Side chains at the interface of a minibinder and a HigA2-like protein

The surface we are looking at is mostly helical. It offers a tryptophan and several aliphatic and methionine side chains, together with polar and charged residues and some stretches of loop. It belongs to a HigA2-like helix-turn-helix domain-containing protein from Pseudomonas, and a 90-residue minibinder covers it with its first and fourth helices. All structures and outcomes here are computed, and none is confirmed by experiment.

The target sequence is: MTEQESYASVWDAICDSPGEATVMKLKSELLMVLQTRVKSCSGKEEAAAFLGITKPRLTELVQGKIDRFTLEQLVQLLVAAGLDVEIQVKPRLPEGH

The starting binder is: SNTAGMSPGELAAFRKKLLQEIAALKKFIADSISKEDLKEIKKIEKKLEKDIDDPKNRQLFINWARKVIKAPALAQKYPKALKVIIKKLQ

This is the structural model for those sequences.
Amino acid sequence: MTEQESYASVWDAICDSPGEATVMKLKSELLMVLQTRVKSCSGKEEAAAFLGITKPRLTELVQGKIDRFTLEQLVQLLVAAGLDVEIQVKPRLPEGH
Amino acid sequence: SNTAGMSPGELAAFRKKLLQEIAALKKFIADSISKEDLKEIKKIEKKLEKDIDDPKNRQLFINWARKVIKAPALAQKYPKALKVIIKKLQ
């Protein structure tokens, strides 16, 4: 029953390509790391200053508005948060055996 | 539950990802569902943000999603995405 496809994430189900889904998954992961870092701050003012962004922008980040951020912006925010970013690439498993 | 064997940290990450997926999907389908259905999911989303492990809150989403899946106006990929979330909540 191929219609009962088991997707690991919403992104696999709604994106038009594996490439688009991969970008959204990466953005989701980076956004989560940023949200965790923001929670370690004592308040909104400290977090916004720490990241070098406005309070409204911080609110979008905390609310998880993933469509408001590009992958490039999330990487830049992570570096501002004092975190290094490394990328690992591995072969993708073939589909449809 | 499909969270068996996760550490507390893994569970917290899983819950955050699930809430992100729900919020994003809500935005993607907002123009394709009724105003009443959109208002309802916004209320359900707030309850899930407070306690996603509460079976009553999970069932509210599942019931809402099953209703919305039956709407013939949604592109086929959105019912598939709603089923992903239902499975994660069960």

Every replacement is in the binder. Each mutant is made from the working design, meaning the best so far, and is compared with it.

Does the K80F mutant hold onto the target as well as the starting binder? No, it is predicted to hold on less well. Binder K80, in helix 4, rests against target Y7. Phenylalanine might seem a natural neighbor for tyrosine, yet the mutant cannot be placed reliably on the target, so there are no new contacts to explain the loss. We keep the lysine.

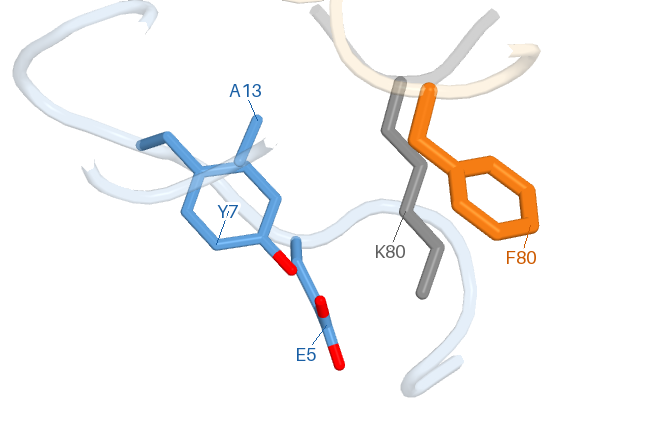
K80F is overlaid on the earlier design's pose, with the old side chain gray, the new one orange and target E5, Y7 and A13 blue. Dashes in these pictures mark polar contacts in a single prediction; the description keeps to bonds found in a majority of the models.

Is E21M with A81V a good idea or a bad one? A bad one; predicted binding drops. Binder E21, in helix 1, lies against target S9 and V10, while binder A81, in helix 4, only grazes target V10, A13 and I14. Both replacements add hydrophobic material near target V10, but no dependable complex emerges, and we cannot tell which is responsible.

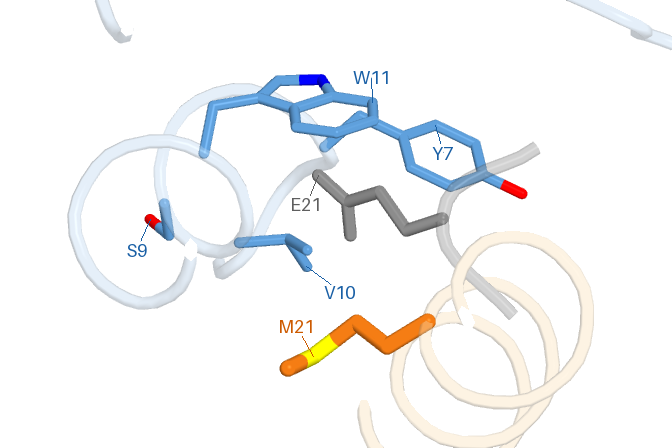
E21M is shown with target Y7, S9, V10 and W11.

How does K77L look for binding? Poor; modelled binding deteriorates. Binder K77, in helix 4, leans on target I14, hydrogen bonds to its backbone and forms a salt bridge with target D16. Leucine can supply neither polar interaction. That may contribute to the loss, though the mutant's position on the target is too uncertain to show it.

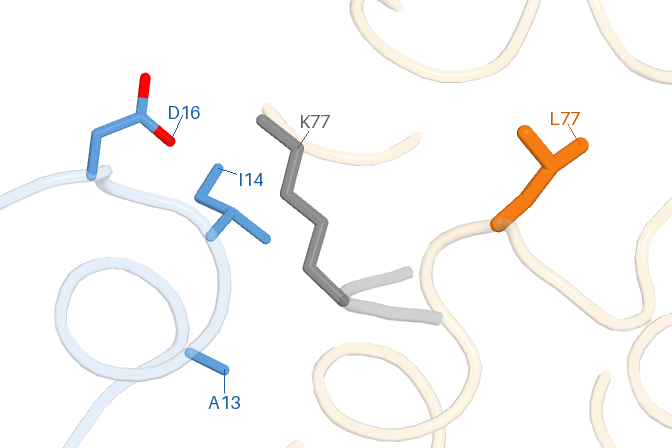
K77L is overlaid on the earlier pose beside target A13, I14 and D16.

Does a mutant with A24R and K77R keep its grip? No, the computed grip is weaker, and the binding arrangement is unclear. Arginine preserves the charge at binder position 77, though with a different shape. In helix 1, it puts a long, charged side chain where the small A24 meets target W11. Crowding there is plausible, but either replacement could be at fault.

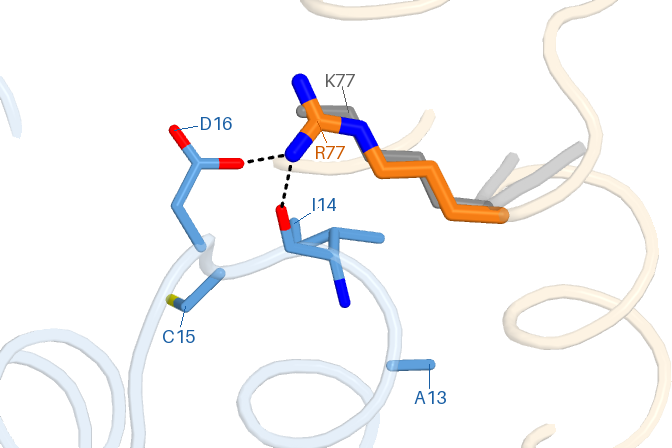
K77R is shown with target A13, I14, C15 and D16.

What about K17R with K80F, good idea or bad? Bad; binding is expected to fall. Binder K17, in helix 1, forms a salt bridge with target E29 and lies along target M32, and arginine could in principle do both. No trustworthy complex is available to check. Since K80F, beside target Y7, is already unfavorable alone, it is the likelier cause.

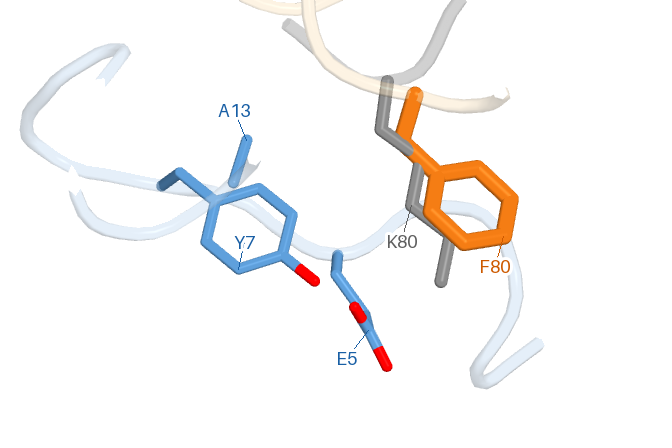
K80F is overlaid on the earlier pose near target E5, Y7 and A13.

How do E21W and V84A look together? Poor, with weaker predicted binding. A bulky ring replaces the binder glutamate beside target S9 and V10, while the helix 4 valine that touches target Y7 and S9 is cut back. One may crowd this edge and the other leave a gap, but the mutant has no settled placement to confirm either.

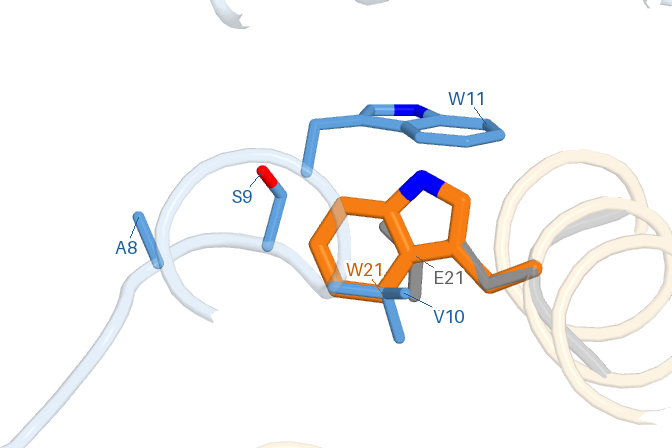
E21W is overlaid on the earlier pose with target A8, S9, V10 and W11.

Does the binder hold on as well with K77E and A81G? No, its modelled hold weakens, and where it sits becomes uncertain. Glutamate puts a negative charge where lysine pairs with target D16, so repulsion is a reasonable guess. Glycine also removes the methyl group near target V10 and tends to destabilize helices. We cannot separate these effects.

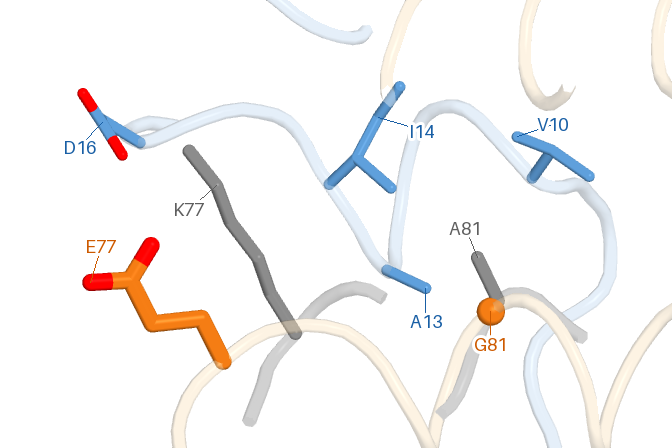
K77E and A81G are overlaid on the earlier pose with target V10, A13, I14 and D16.

Is pairing E21D with A81M a good idea? No; computed binding drops. Aspartate keeps the charge of binder E21 but has less reach toward target S9 and V10, while methionine needs much more room than binder A81. Without a credible complex, these remain suspicions.

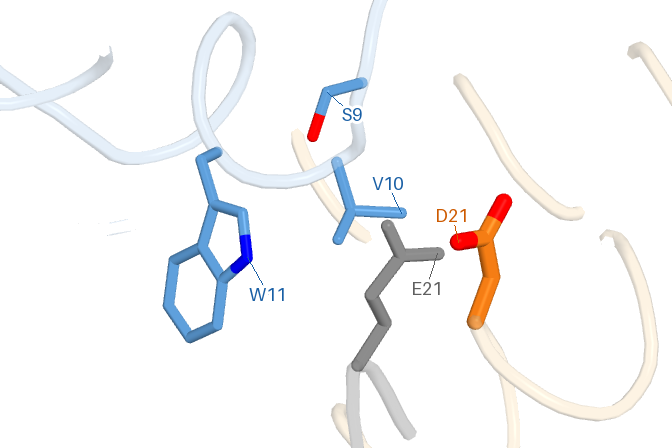
E21D is shown with target S9, V10 and W11.

How does K17Y with A24T look? Unremarkable, with predicted binding about unchanged. The tyrosine still touches target M32 but gives up the salt bridge to target E29, and the threonine meets target W11 as alanine does. Binder E21 gains a hydrogen bond to the backbone of target V10. Gains and losses may cancel, and the starting binder remains the working design.

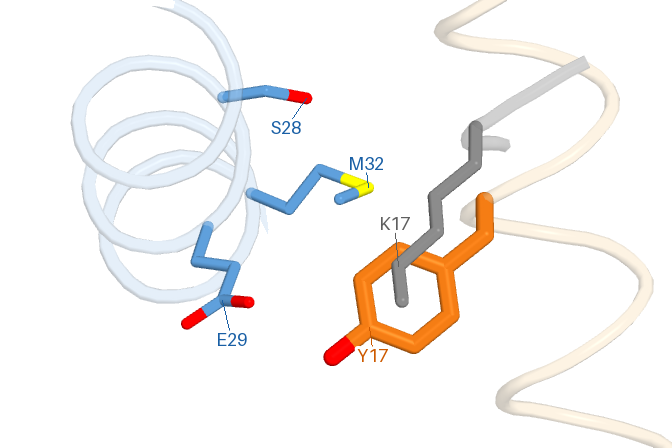
K17Y is shown with target S28, E29 and M32.

Does the mutant carrying Q20T and K77F hold on as well as before? No, it is expected to bind less well. Binder Q20, in helix 1, hydrogen bonds to target S28 and Q35, a span that threonine may be too short for. Phenylalanine cannot reproduce the polar bonds of binder K77. The mutant's own contacts cannot be assigned with confidence.

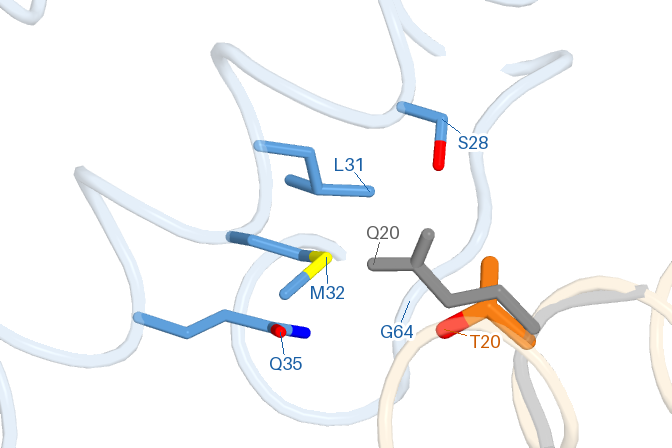
Q20T is overlaid on the earlier pose with target S28, L31, M32, Q35 and G64.

And Q20F, good idea or bad? Good idea; predicted affinity rises by a large margin. The glutamine's hydrogen bonds to target S28 and Q35 disappear, and the ring settles among target W11, S28, L31, M32 and I66. These surroundings are largely hydrophobic, so filling them appears to be worth much more than bonding to their polar edge. This mutant becomes the working design.

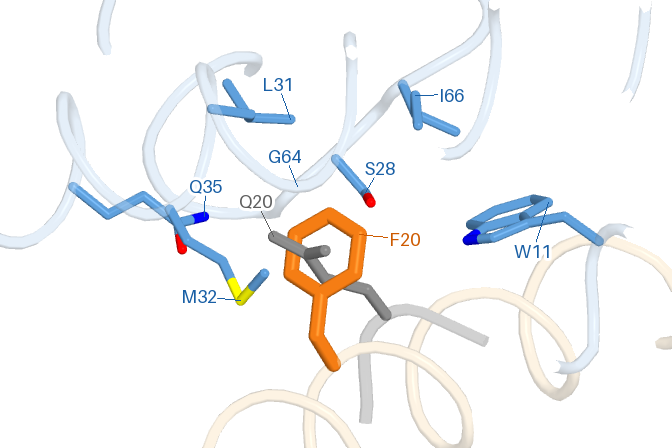
Q20F is shown with target W11, S28, L31, M32, Q35, G64 and I66.

How does K27N with A71S look? Promising: modelled binding improves. In the working design, K27 of helix 1 touches target Q63 and hydrogen bonds to its backbone. Asparagine bonds to the backbones of both target Q63 and G64, and neighboring binder F28 gains contact with target M24, I66 and D67. The shorter amide may let the helix sit more snugly. Binder position 71, in a loop, has no lasting target contact before or after, so K27N is the likelier contributor, though it is not tested alone. Both replacements go forward.

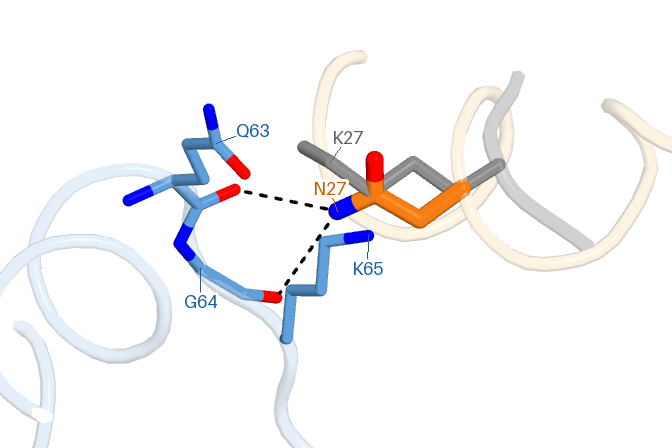
K27N is shown with target Q63, G64 and K65.

Does the grip survive F28N with I85M? No, it is predicted to be far weaker. Binder F28, in helix 1, spreads across target W11, I14, M24, I66 and D67, whereas asparagine makes no consistent contact. Binder F20 also loses target W11 and G64, and binder K16 loses target M32. In helix 4, methionine touches target V10 just as I85 does, which points to the missing ring as the probable cause. We keep neither replacement.

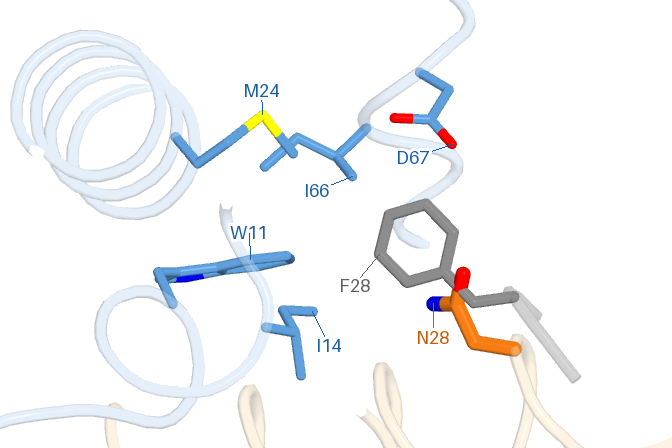
F28N is shown with target W11, I14, M24, I66 and D67.

Is K17R with L25M a good idea or a bad one? A good one; computed affinity rises. Arginine retains the salt bridge to target E29 and the contact with target M32. Binder L25, in helix 1, has no regular contact with the target, but methionine reaches target V10, W11 and I14. Its longer, flexible chain may explain the gain, although arginine could contribute too. Both join the working design.

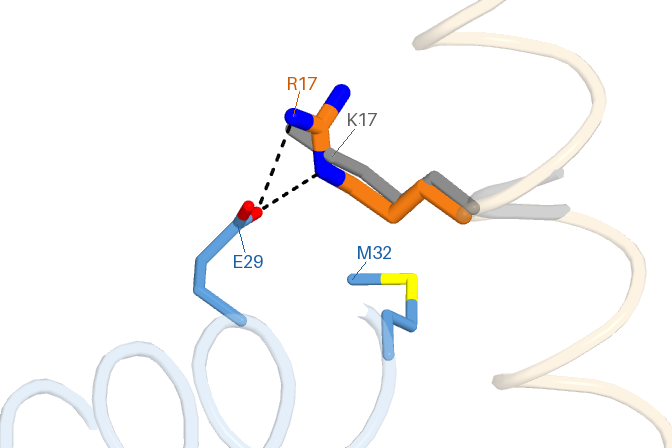
K17R is shown with target E29 and M32.

How does A81Y with V84E look? Poor; predicted binding deteriorates. Binder A81 now touches target V10, and tyrosine extends that to target W11 and I14. Glutamate keeps target Y7 and bonds to its backbone, but drops the valine's contacts with target S9 and V10. Meanwhile binder A24 loses target W11, and binder M25 loses target V10 and W11. The new ring may be competing with helix 1 for the same patch. The working design stays.

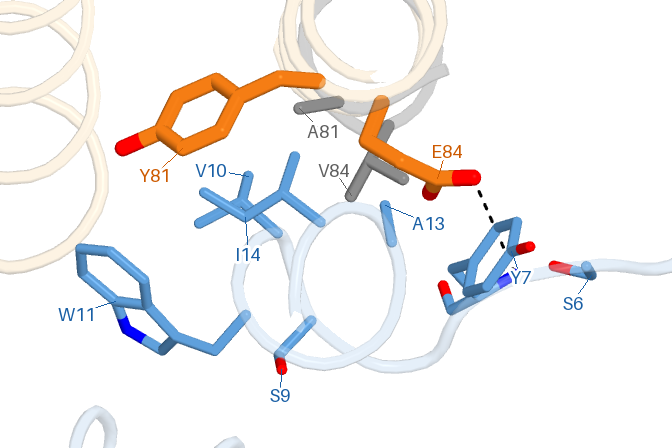
V84E and A81Y are shown with target S6, Y7, S9, V10, W11, A13 and I14.

Does the F20S mutant hold on as well as the working design? No, its computed hold is weaker. Serine hydrogen bonds to target S28 and touches target M32, but loses the ring's contacts with target W11, L31, Q35, G64 and I66. Binder M25 also loses target W11, while binder E21 gains a bond to the backbone of target V10. The new hydrogen bonds apparently cannot make up for the lost packing, so phenylalanine stays.

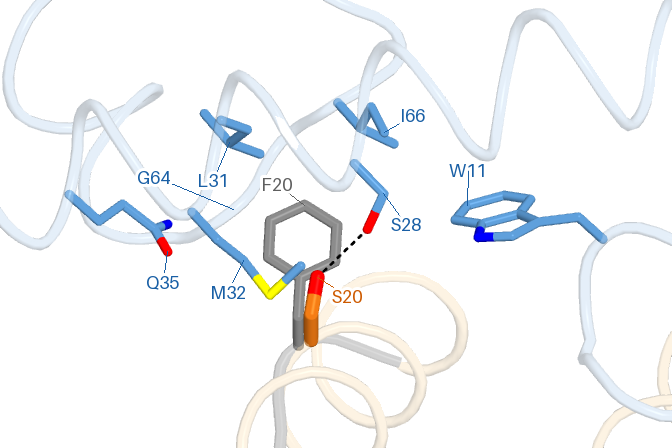
F20S is shown with target W11, S28, L31, M32, Q35, G64 and I66.

What about A81F with I85L, good idea or bad? Bad; modelled binding drops. Leucine keeps the isoleucine's contact with target V10, and phenylalanine reaches beyond target V10 to W11 and I14. Yet binder F20 and A24 both lose target W11, and binder M25 loses target V10. As with tyrosine, a ring at binder position 81 seems to gain its contacts at the expense of helix 1, although neither ring is tested alone. We leave this pair behind.

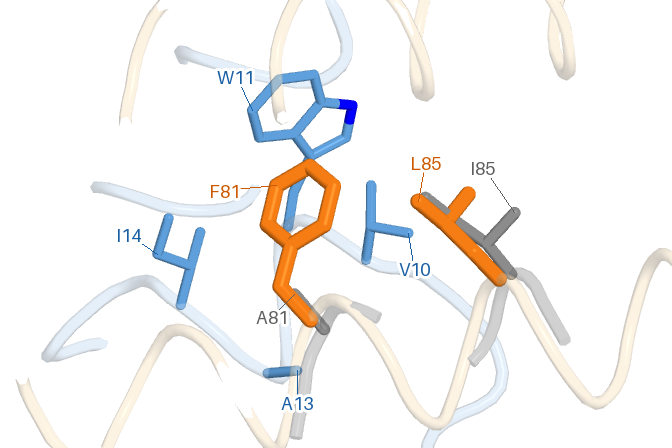
A81F and I85L are shown with target V10, W11, A13 and I14.

The best design of the series therefore carries K17R, Q20F, L25M, K27N and A71S. It is predicted to bind far better than the start, and its interface is modelled with confidence.

Its sequence is: SNTAGMSPGELAAFRKRLLFEIAAMKNFIADSISKEDLKEIKKIEKKLEKDIDDPKNRQLFINWARKVIKSPALAQKYPKALKVIIKKLQ

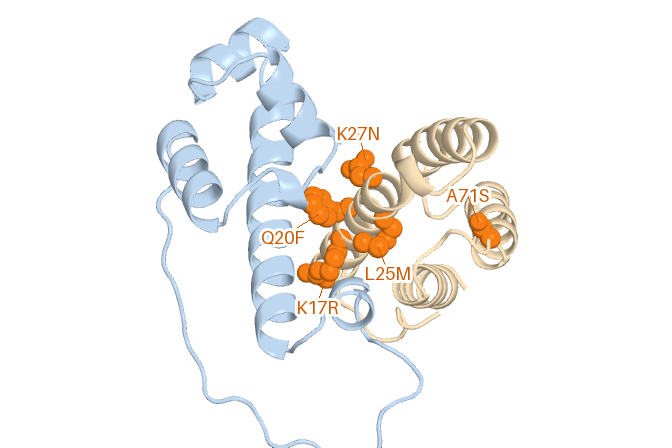
The whole final complex is shown with the target pale blue, the binder pale orange and the side chains that differ from the start as orange spheres.

So what does this target want from a binder? Above all, the predictions favor hydrophobic coverage around target W11, delivered by helix 1. The clearest case is phenylalanine at binder position 20, which outperforms both glutamine and serine in single replacements. Paired replacements also support phenylalanine at binder position 28 and a flexible methionine at 25. At the edges, the favored design has an asparagine at 27 bonding to the backbone of target Q63 and G64, and an arginine at 17 pairing with target E29.

On helix 4, the predictions favor keeping the lysines at 77 and 80, although the final contacts do not fully explain why, along with alanine at 81 and aliphatic side chains at 84 and 85 against target V10. They argue against small polar residues in place of the binder's rings at 20 and 28 and, more tentatively, against bulky ones at 24 or 81, where a newcomer may displace contacts that its neighbors already make.